Swaps in a nanobody against a bacterial DUF3024 domain-containing protein

The nanobody covered a surface of helices, strands and loops on this bacterial DUF3024 domain-containing protein, where nonpolar side chains lay among charged ones and exposed backbone. All structures and binding outcomes here were computed, not measured.

Target sequence: MALSEFEIKKCEKEIEDFMKLRRPPAHIRNKLDLGYRIDGQSVEIFEIRPQWRDPSKNMETPVAKATFVKTQGCWKVFWQRADLKWHGYEPAPKVKSFKDFLKIVAEDKHACFFG

Starting nanobody: EVQLVESGGGLVQPGGSLRLSCAASGRTISRYTMAWYRQAPGKGRELVAGIRRSGRTGYADSVKGRFTISRDNAKNTLYLQMNSLRPEDTAVYYCAASSSALSLEFAFEEGVMQYWGQGTLVTVSS

Computed backbone of the complex, before any changes:
Amino acid sequence: MALSEFEIKKCEKEIEDFMKLRRPPAHIRNKLDLGYRIDGQSVEIFEIRPQWRDPSKNMETPVAKATFVKTQGCWKVFWQRADLKWHGYEPAPKVKSFKDFLKIVAEDKHACFFG
Amino acid sequence: EVQLVESGGGLVQPGGSLRLSCAASGRTISRYTMAWYRQAPGKGRELVAGIRRSGRTGYADSVKGRFTISRDNAKNTLYLQMNSLRPEDTAVYYCAASSSALSLEFAFEEGVMQYWGQGTLVTVSS
Repeated sequence: MALSEFEIKKCEKEIEDFMKLRRPPAHIRNKLDLGYRIDGQSVEIFEIRPQWRDPSKNMETPVAKATFVKTQGCWKVFWQRADLKWHGYEPAPKVKSFKDFLKIVAEDKHACFFG
Repeated sequence: EVQLVESGGGLVQPGGSLRLSCAASGRTISRYTMAWYRQAPGKGRELVAGIRRSGRTGYADSVKGRFTISRDNAKNTLYLQMNSLRPEDTAVYYCAASSSALSLEFAFEEGVMQYWGQGTLVTVSS
């Protein structure tokens, strides 16, 4: 079951605040930037880089994902490993709030999201 | 916003030790990448040591094995322990911080740093 319109707006506000702090300074953004998308029950965070074959185009590199589980009222937390697949985030596989997910990504205590 | 104040600089003989401190206020440093930079007279500012939000550290080759970066999140303070000091370590040392969430390649780039202290002078002289 997808996020409601109200839940989407709440997530958008929270992640926009996160992006305000966490995006690199403007003069770096042509080399590396940070973005997000909301897709169904999931919010994904990714890095944005120029494509090495065509630097006029960008590519997205997945970093973190949170998937809402409505029946449990929680968010599953994922990170992307070197195999380019989503894996459950073992230190905190589920969190109670989207803000808790953003805090985990911001702290990156285990270097899983940003190395 | 975060404010950074360095202390602990001074005059020391070659082979001596100093510990620099960078007191942060306004925000907790656990969510910031932090680093020490230095600028010798007539030279550009260069990275000395950095610490990522995870606690992983990186060092310039010229200071590896001699300098140790650490932080105390409870005291909201970043440290640089400098041992076996040499005349070429003479510089103004700056504490810097960034809230940006960046992969390792850019983590300690000077242009990413958003907050800077005023600097503390370290002179290594016989």

Numbering ran sequentially along each chain, not by an antibody scheme. Each round altered the baseline, the best nanobody so far, and was compared with it.

Round 1 tried Ser99→Gly/Ser100→Asn in CDR3, the third binding loop, where the serines hydrogen-bonded to the target's Leu21, Arg22 and Arg23. Predicted affinity fell, and the baseline stayed. No reliable complex emerged, so contacts could not explain the loss.

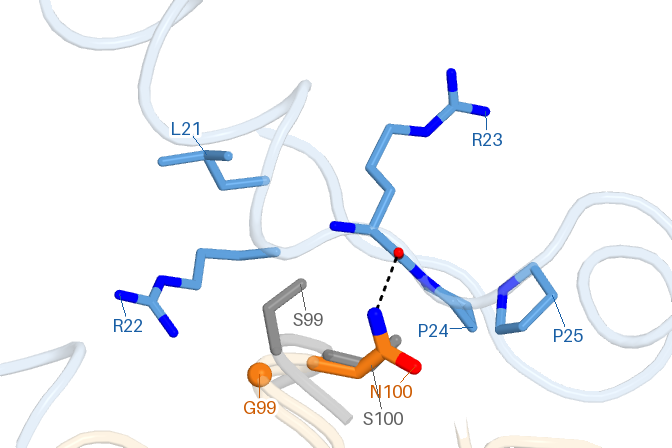
Ser99→Gly/Ser100→Asn near target Leu21 to Pro25, with old side chains gray, new ones orange and target residues blue. Dashes in these pictures mark polar contacts in a single prediction; the text counts only contacts that most of the models share.

Round 2 made Ala101→Asp/Gly111→Gln in CDR3. Ala101 rested on target Arg22 and Phe114, sharing a backbone hydrogen bond with the former, while Gly111's backbone bonded to target His27. The pair was predicted to weaken binding greatly and was dropped. The binding geometry became uncertain, possibly because aspartate brought charge against an aromatic surface.

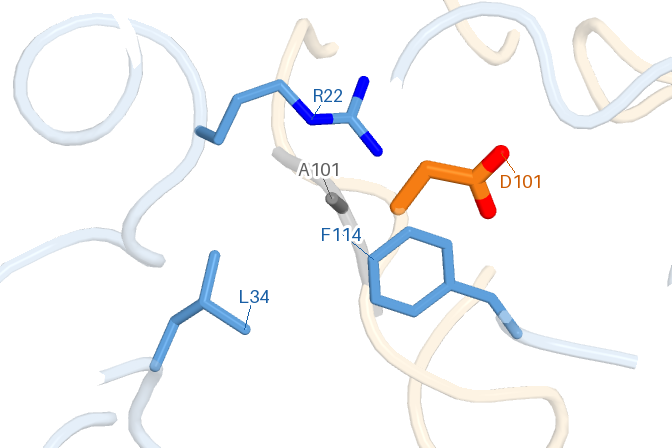
Ala101→Asp beside target Arg22, Leu34 and Phe114.

In round 3 came Ser54→Arg/Phe106→Ile. Ser54 in CDR2 touched target Lys109 and Ala111, and Phe106 in CDR3 touched target Lys31 and Leu32. Predicted affinity fell sharply, and neither swap was kept. With no dependable structure, the cause remained open.

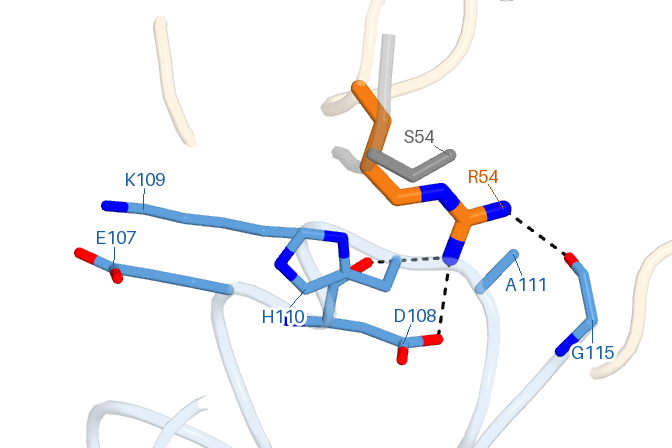
Ser54→Arg near target Asp108, Lys109 and Ala111.

Round 4 tested Ala101→Leu alone, where alanine met target Arg22 and Phe114. It was predicted to improve binding and became the baseline. Leucine preserved those contacts and the backbone bond while also reaching target Phe18 and Ala106, probably filling nonpolar space that a methyl group left empty.

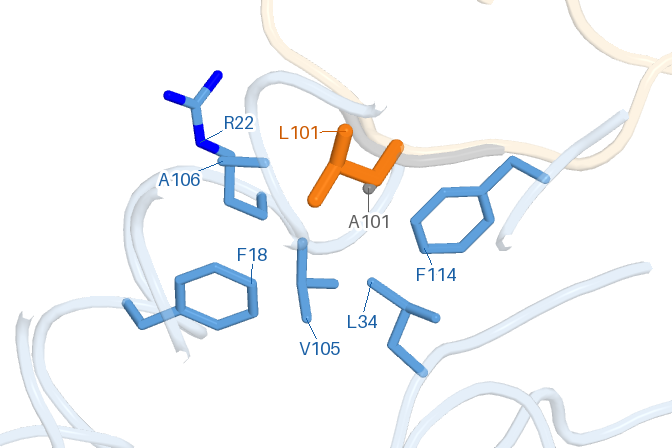
Ala101→Leu among target Phe18, Arg22, Ala106 and Phe114.

Round 5, Gly111→Ser, replaced the glycine bonded to target His27. Predicted affinity barely moved, so glycine stayed. Serine made the same backbone bond, which apparently needed no particular side chain.

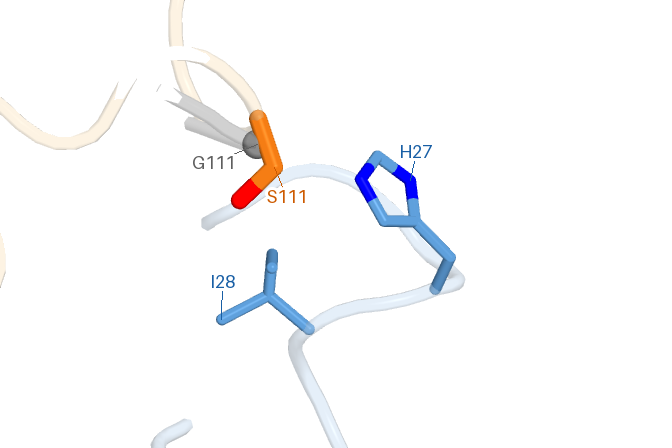
Gly111→Ser beside target His27 and Ile28.

Round 6 tried Ser103→Met in CDR3, where serine hydrogen-bonded to target Arg49 and, through its backbone, Glu47. The swap was predicted to impair binding and was discarded. Methionine kept the backbone bond and lay against target Glu47 and Phe114, but lost the Arg49 bond. A small polar group seemed better suited to this charged spot.

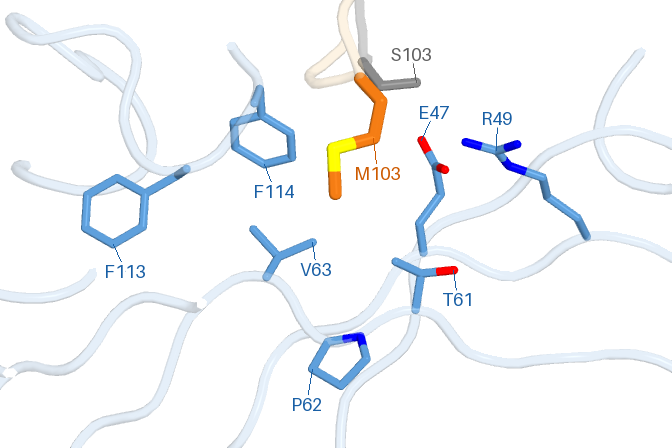
Ser103→Met near target Glu47, Arg49 and Phe114.

Round 7 combined Arg52→Leu/Ser99→Thr. Arg52 in CDR2 hydrogen-bonded to the target backbone at Phe114 and Gly115, and Ser99 to target Leu21 and Arg22. Predicted affinity rose, and both were carried forward. Threonine retained serine's contacts, whereas leucine only grazed Phe114. The nanobody's Arg56 took up bonding to Gly115, and its Phe106 met target Arg49, which lost its links to the nanobody's Ser103 and Glu105. These mixed changes did not clearly explain the gain.

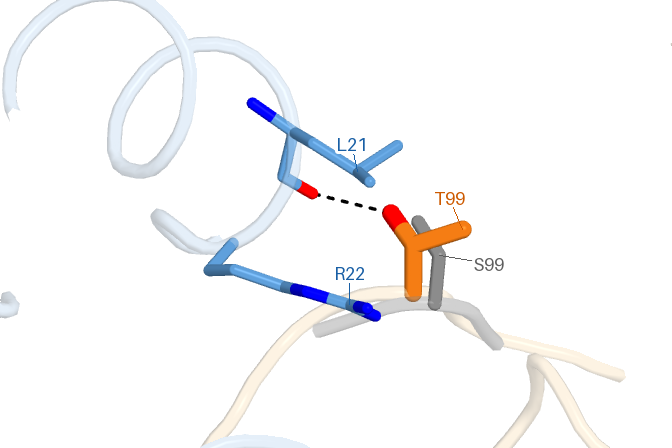
Ser99→Thr beside target Leu21 and Arg22.

Round 8 made Ser100→Tyr/Leu102→Phe in CDR3. Ser100 bonded to the backbone of target Arg23 and touched Pro24, while Leu102 leaned on target Leu32. A steep fall in predicted affinity ruled the pair out. The nanobody could not be placed reliably, perhaps because the rings crowded this stretch.

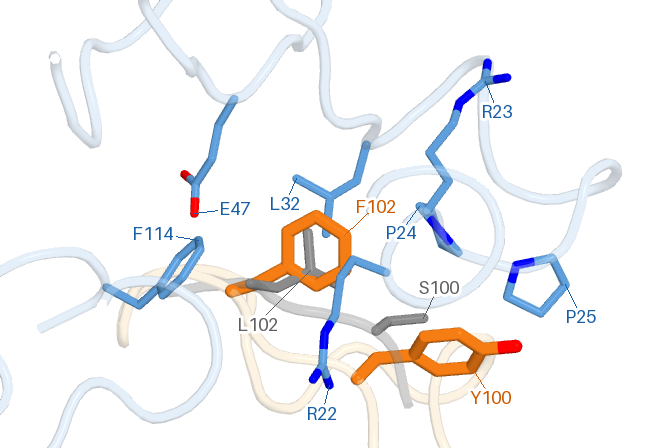
Ser100→Tyr/Leu102→Phe near target Arg23, Pro24 and Leu32.

Round 9 introduced Arg31→Ile/Ser100→Ala. Arg31 in CDR1 by then only brushed target Arg22, and Ser100 still met target Arg23 and Pro24. The pair was predicted to strengthen binding greatly and entered the baseline. Ile31's backbone hydrogen-bonded to Arg22, while Ala100 stayed on Pro24 without the Arg23 bond. Removing positive charge near Arg22 may have helped, though neither swap was tested alone.

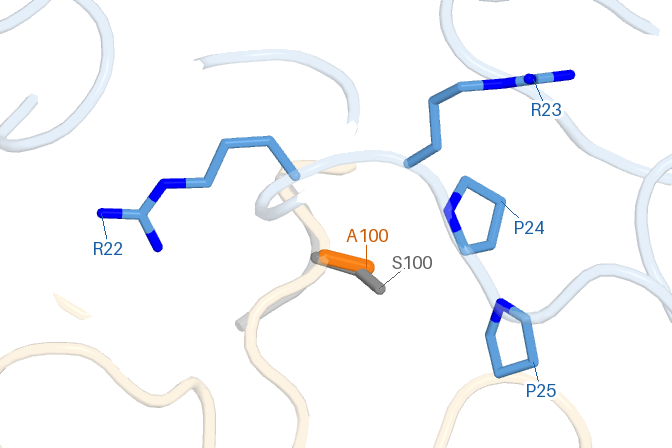
Ser100→Ala beside target Arg22 to Pro25.

Round 10 tried Ala100→Glu/Leu101→Trp, changing the alanine on target Pro24 and the leucine among target Phe18, Arg22, Ala106 and Phe114. This was predicted to impair binding severely and was set aside. No trustworthy arrangement was found; tryptophan's bulk, glutamate's charge or both could have been responsible.

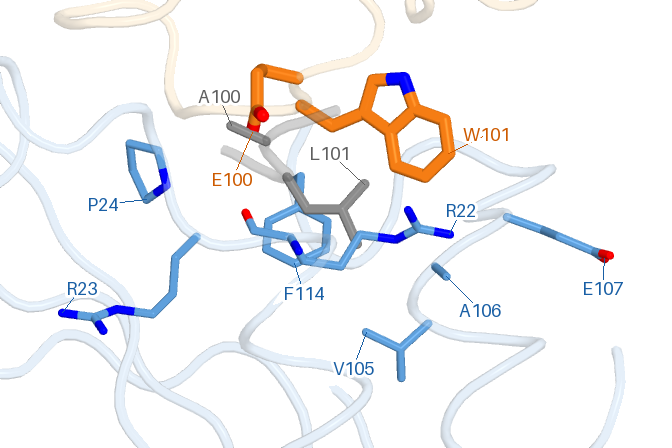
Ala100→Glu/Leu101→Trp near target Arg22, Pro24, Ala106 and Phe114.

Round 11, Leu101→Ala, shortened that same leucine. Predicted affinity fell, so leucine remained. Alanine held on to target Arg22 and Phe114 but no longer reached Phe18 or Ala106, supporting the idea that filling this pocket mattered.

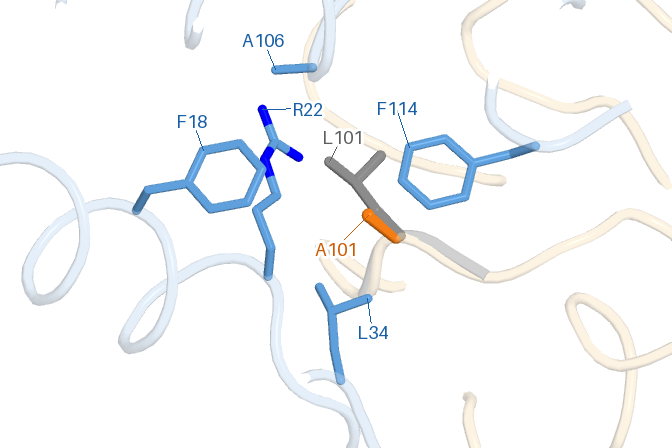
Leu101→Ala among target Phe18, Arg22, Ala106 and Phe114.

Round 12 made Arg53→Lys/Arg56→Asn in CDR2. Arg53 bonded to the backbone of target Ala106 and sat near the like-charged Arg22. Arg56 touched target Ala111 and bonded to the Gly115 backbone. Predicted binding was essentially unchanged, and the baseline stood. Lysine lost the Ala106 contact but left positive charge near Arg22, and asparagine preserved the Gly115 bond.

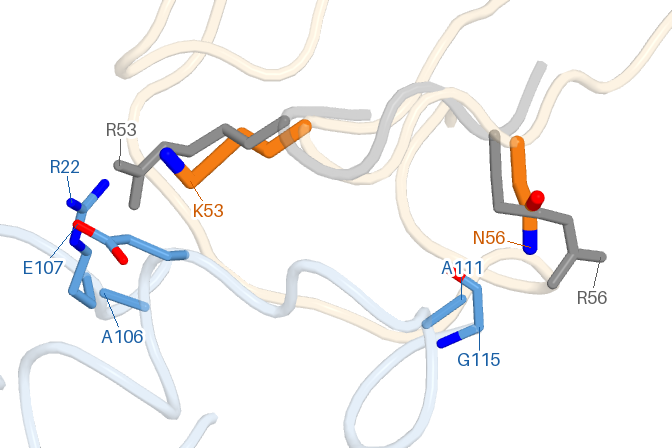
Arg53→Lys/Arg56→Asn near target Arg22, Ala106, Ala111 and Gly115.

Round 13 tested Arg53→Ile, replacing the arginine next to target Arg22 and Ala106. Predicted affinity rose, giving a new baseline. Isoleucine settled against target Glu107. Relief of the repulsion from Arg22, which lysine had not offered, probably outweighed the lost hydrogen bond.

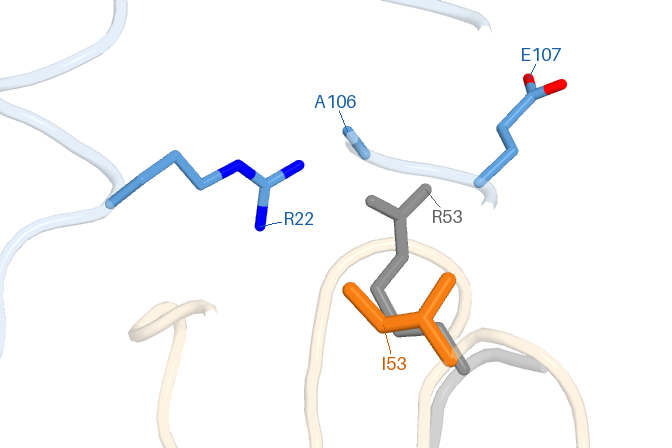
Arg53→Ile beside target Arg22, Ala106 and Glu107.

In round 14, Arg56→Tyr changed the residue that touched and hydrogen-bonded to target Gly115. It was predicted to weaken binding and was not kept. Tyrosine lay against target Ala111 and Gly115 without that bond. Since asparagine had preserved it, its loss was a plausible cause, though some CDR3 contacts disappeared too.

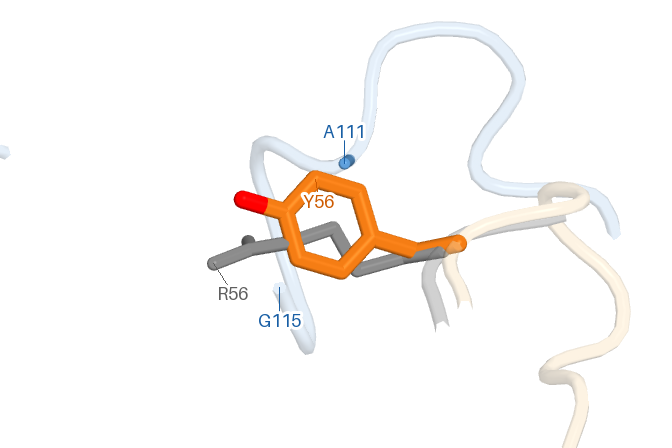
Arg56→Tyr beside target Ala111 and Gly115.

Round 15 tried Phe106→Leu, where the ring covered target Leu32, Glu47 and Arg49. Predicted affinity held about level, and phenylalanine stayed. Leucine touched only Leu32, but the nanobody's Glu109 and Val112 also closed onto that residue, perhaps compensating.

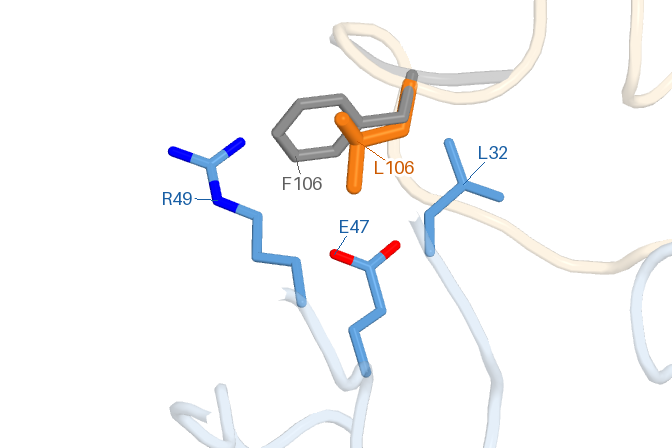
Phe106→Leu near target Leu32, Glu47 and Arg49.

Round 16 paired Leu101→Lys/Val112→Leu. Leu101 filled the pocket by target Phe18, while Val112 in CDR3 skimmed target Pro25, Ile28 and Leu32. Predicted affinity fell heavily, and both were rejected. Lysine kept the Arg22 backbone bond and added a bond to target Ala106, but lost Phe18; Leu112 met target Pro24 and Ile28. Burying a positive charge beside Arg22 seemed the likelier cost, although the swaps were not separated.

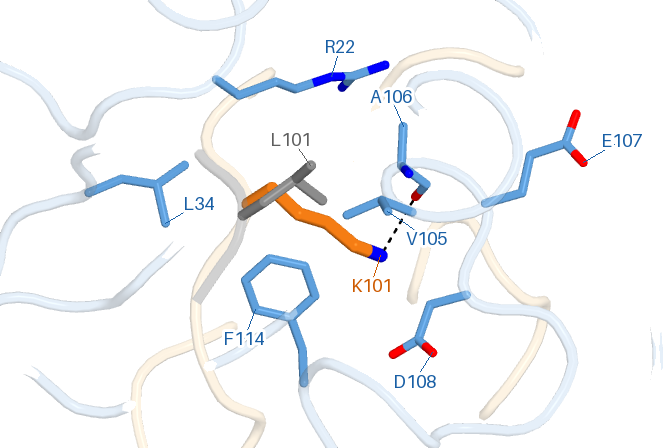
Leu101→Lys among target Arg22, Ala106 and Phe114.

Round 17 made Ile53→Val/Leu104→Phe. Ile53 touched target Glu107, and Leu104 in CDR3 shared a backbone hydrogen bond with target Phe114. Predicted binding was much the same, so neither was adopted. Both contacts survived, suggesting some freedom in side-chain size at these positions.

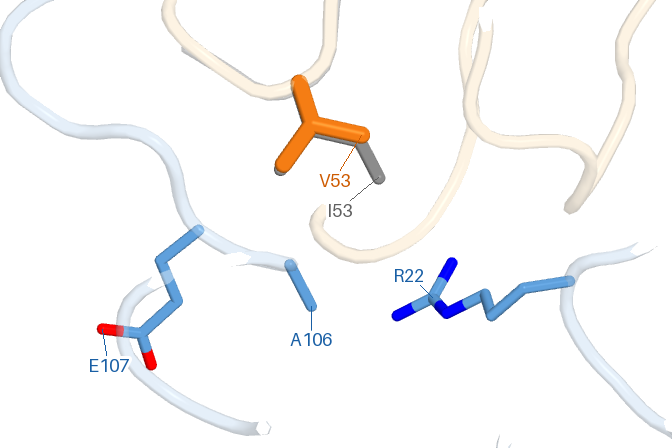
Ile53→Val beside target Arg22, Ala106 and Glu107.

The best design overall came from round 13 and carried Arg31→Ile/Arg52→Leu/Arg53→Ile/Ser99→Thr/Ser100→Ala/Ala101→Leu. Its interface was modelled with confidence, and its predicted affinity was far above the starting nanobody's.

Final nanobody: EVQLVESGGGLVQPGGSLRLSCAASGRTISIYTMAWYRQAPGKGRELVAGILISGRTGYADSVKGRFTISRDNAKNTLYLQMNSLRPEDTAVYYCAASTALLSLEFAFEEGVMQYWGQGTLVTVSS

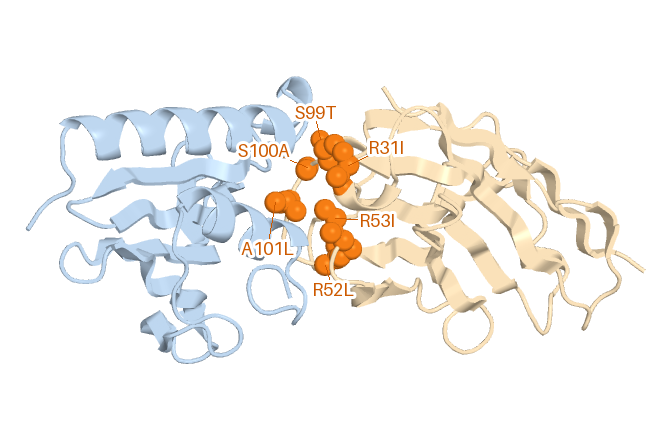
The final complex, with the target pale blue, the nanobody pale orange and side chains that differ from the start as orange spheres.

The predictions favored a binder with leucine at 101, filling the pocket formed by target Phe18, Arg22, Ala106 and Phe114, and an uncharged, branched residue such as isoleucine or valine at 53. They also favored serine over methionine at 103, and a side chain at 56 able to hydrogen-bond to target Gly115. Ile31 with Ala100, and Leu52 with Thr99, were supported only as pairs. Binder positions 104 and 111 bonded through their backbones and, like 106, tolerated some change.

The predictions argued against positive charge near target Arg22 and against shrinking the binder's Leu101. Designs with bulky aromatic or charged residues at binder positions 100 or 101 all had much weaker predicted binding, though each involved a pair of swaps.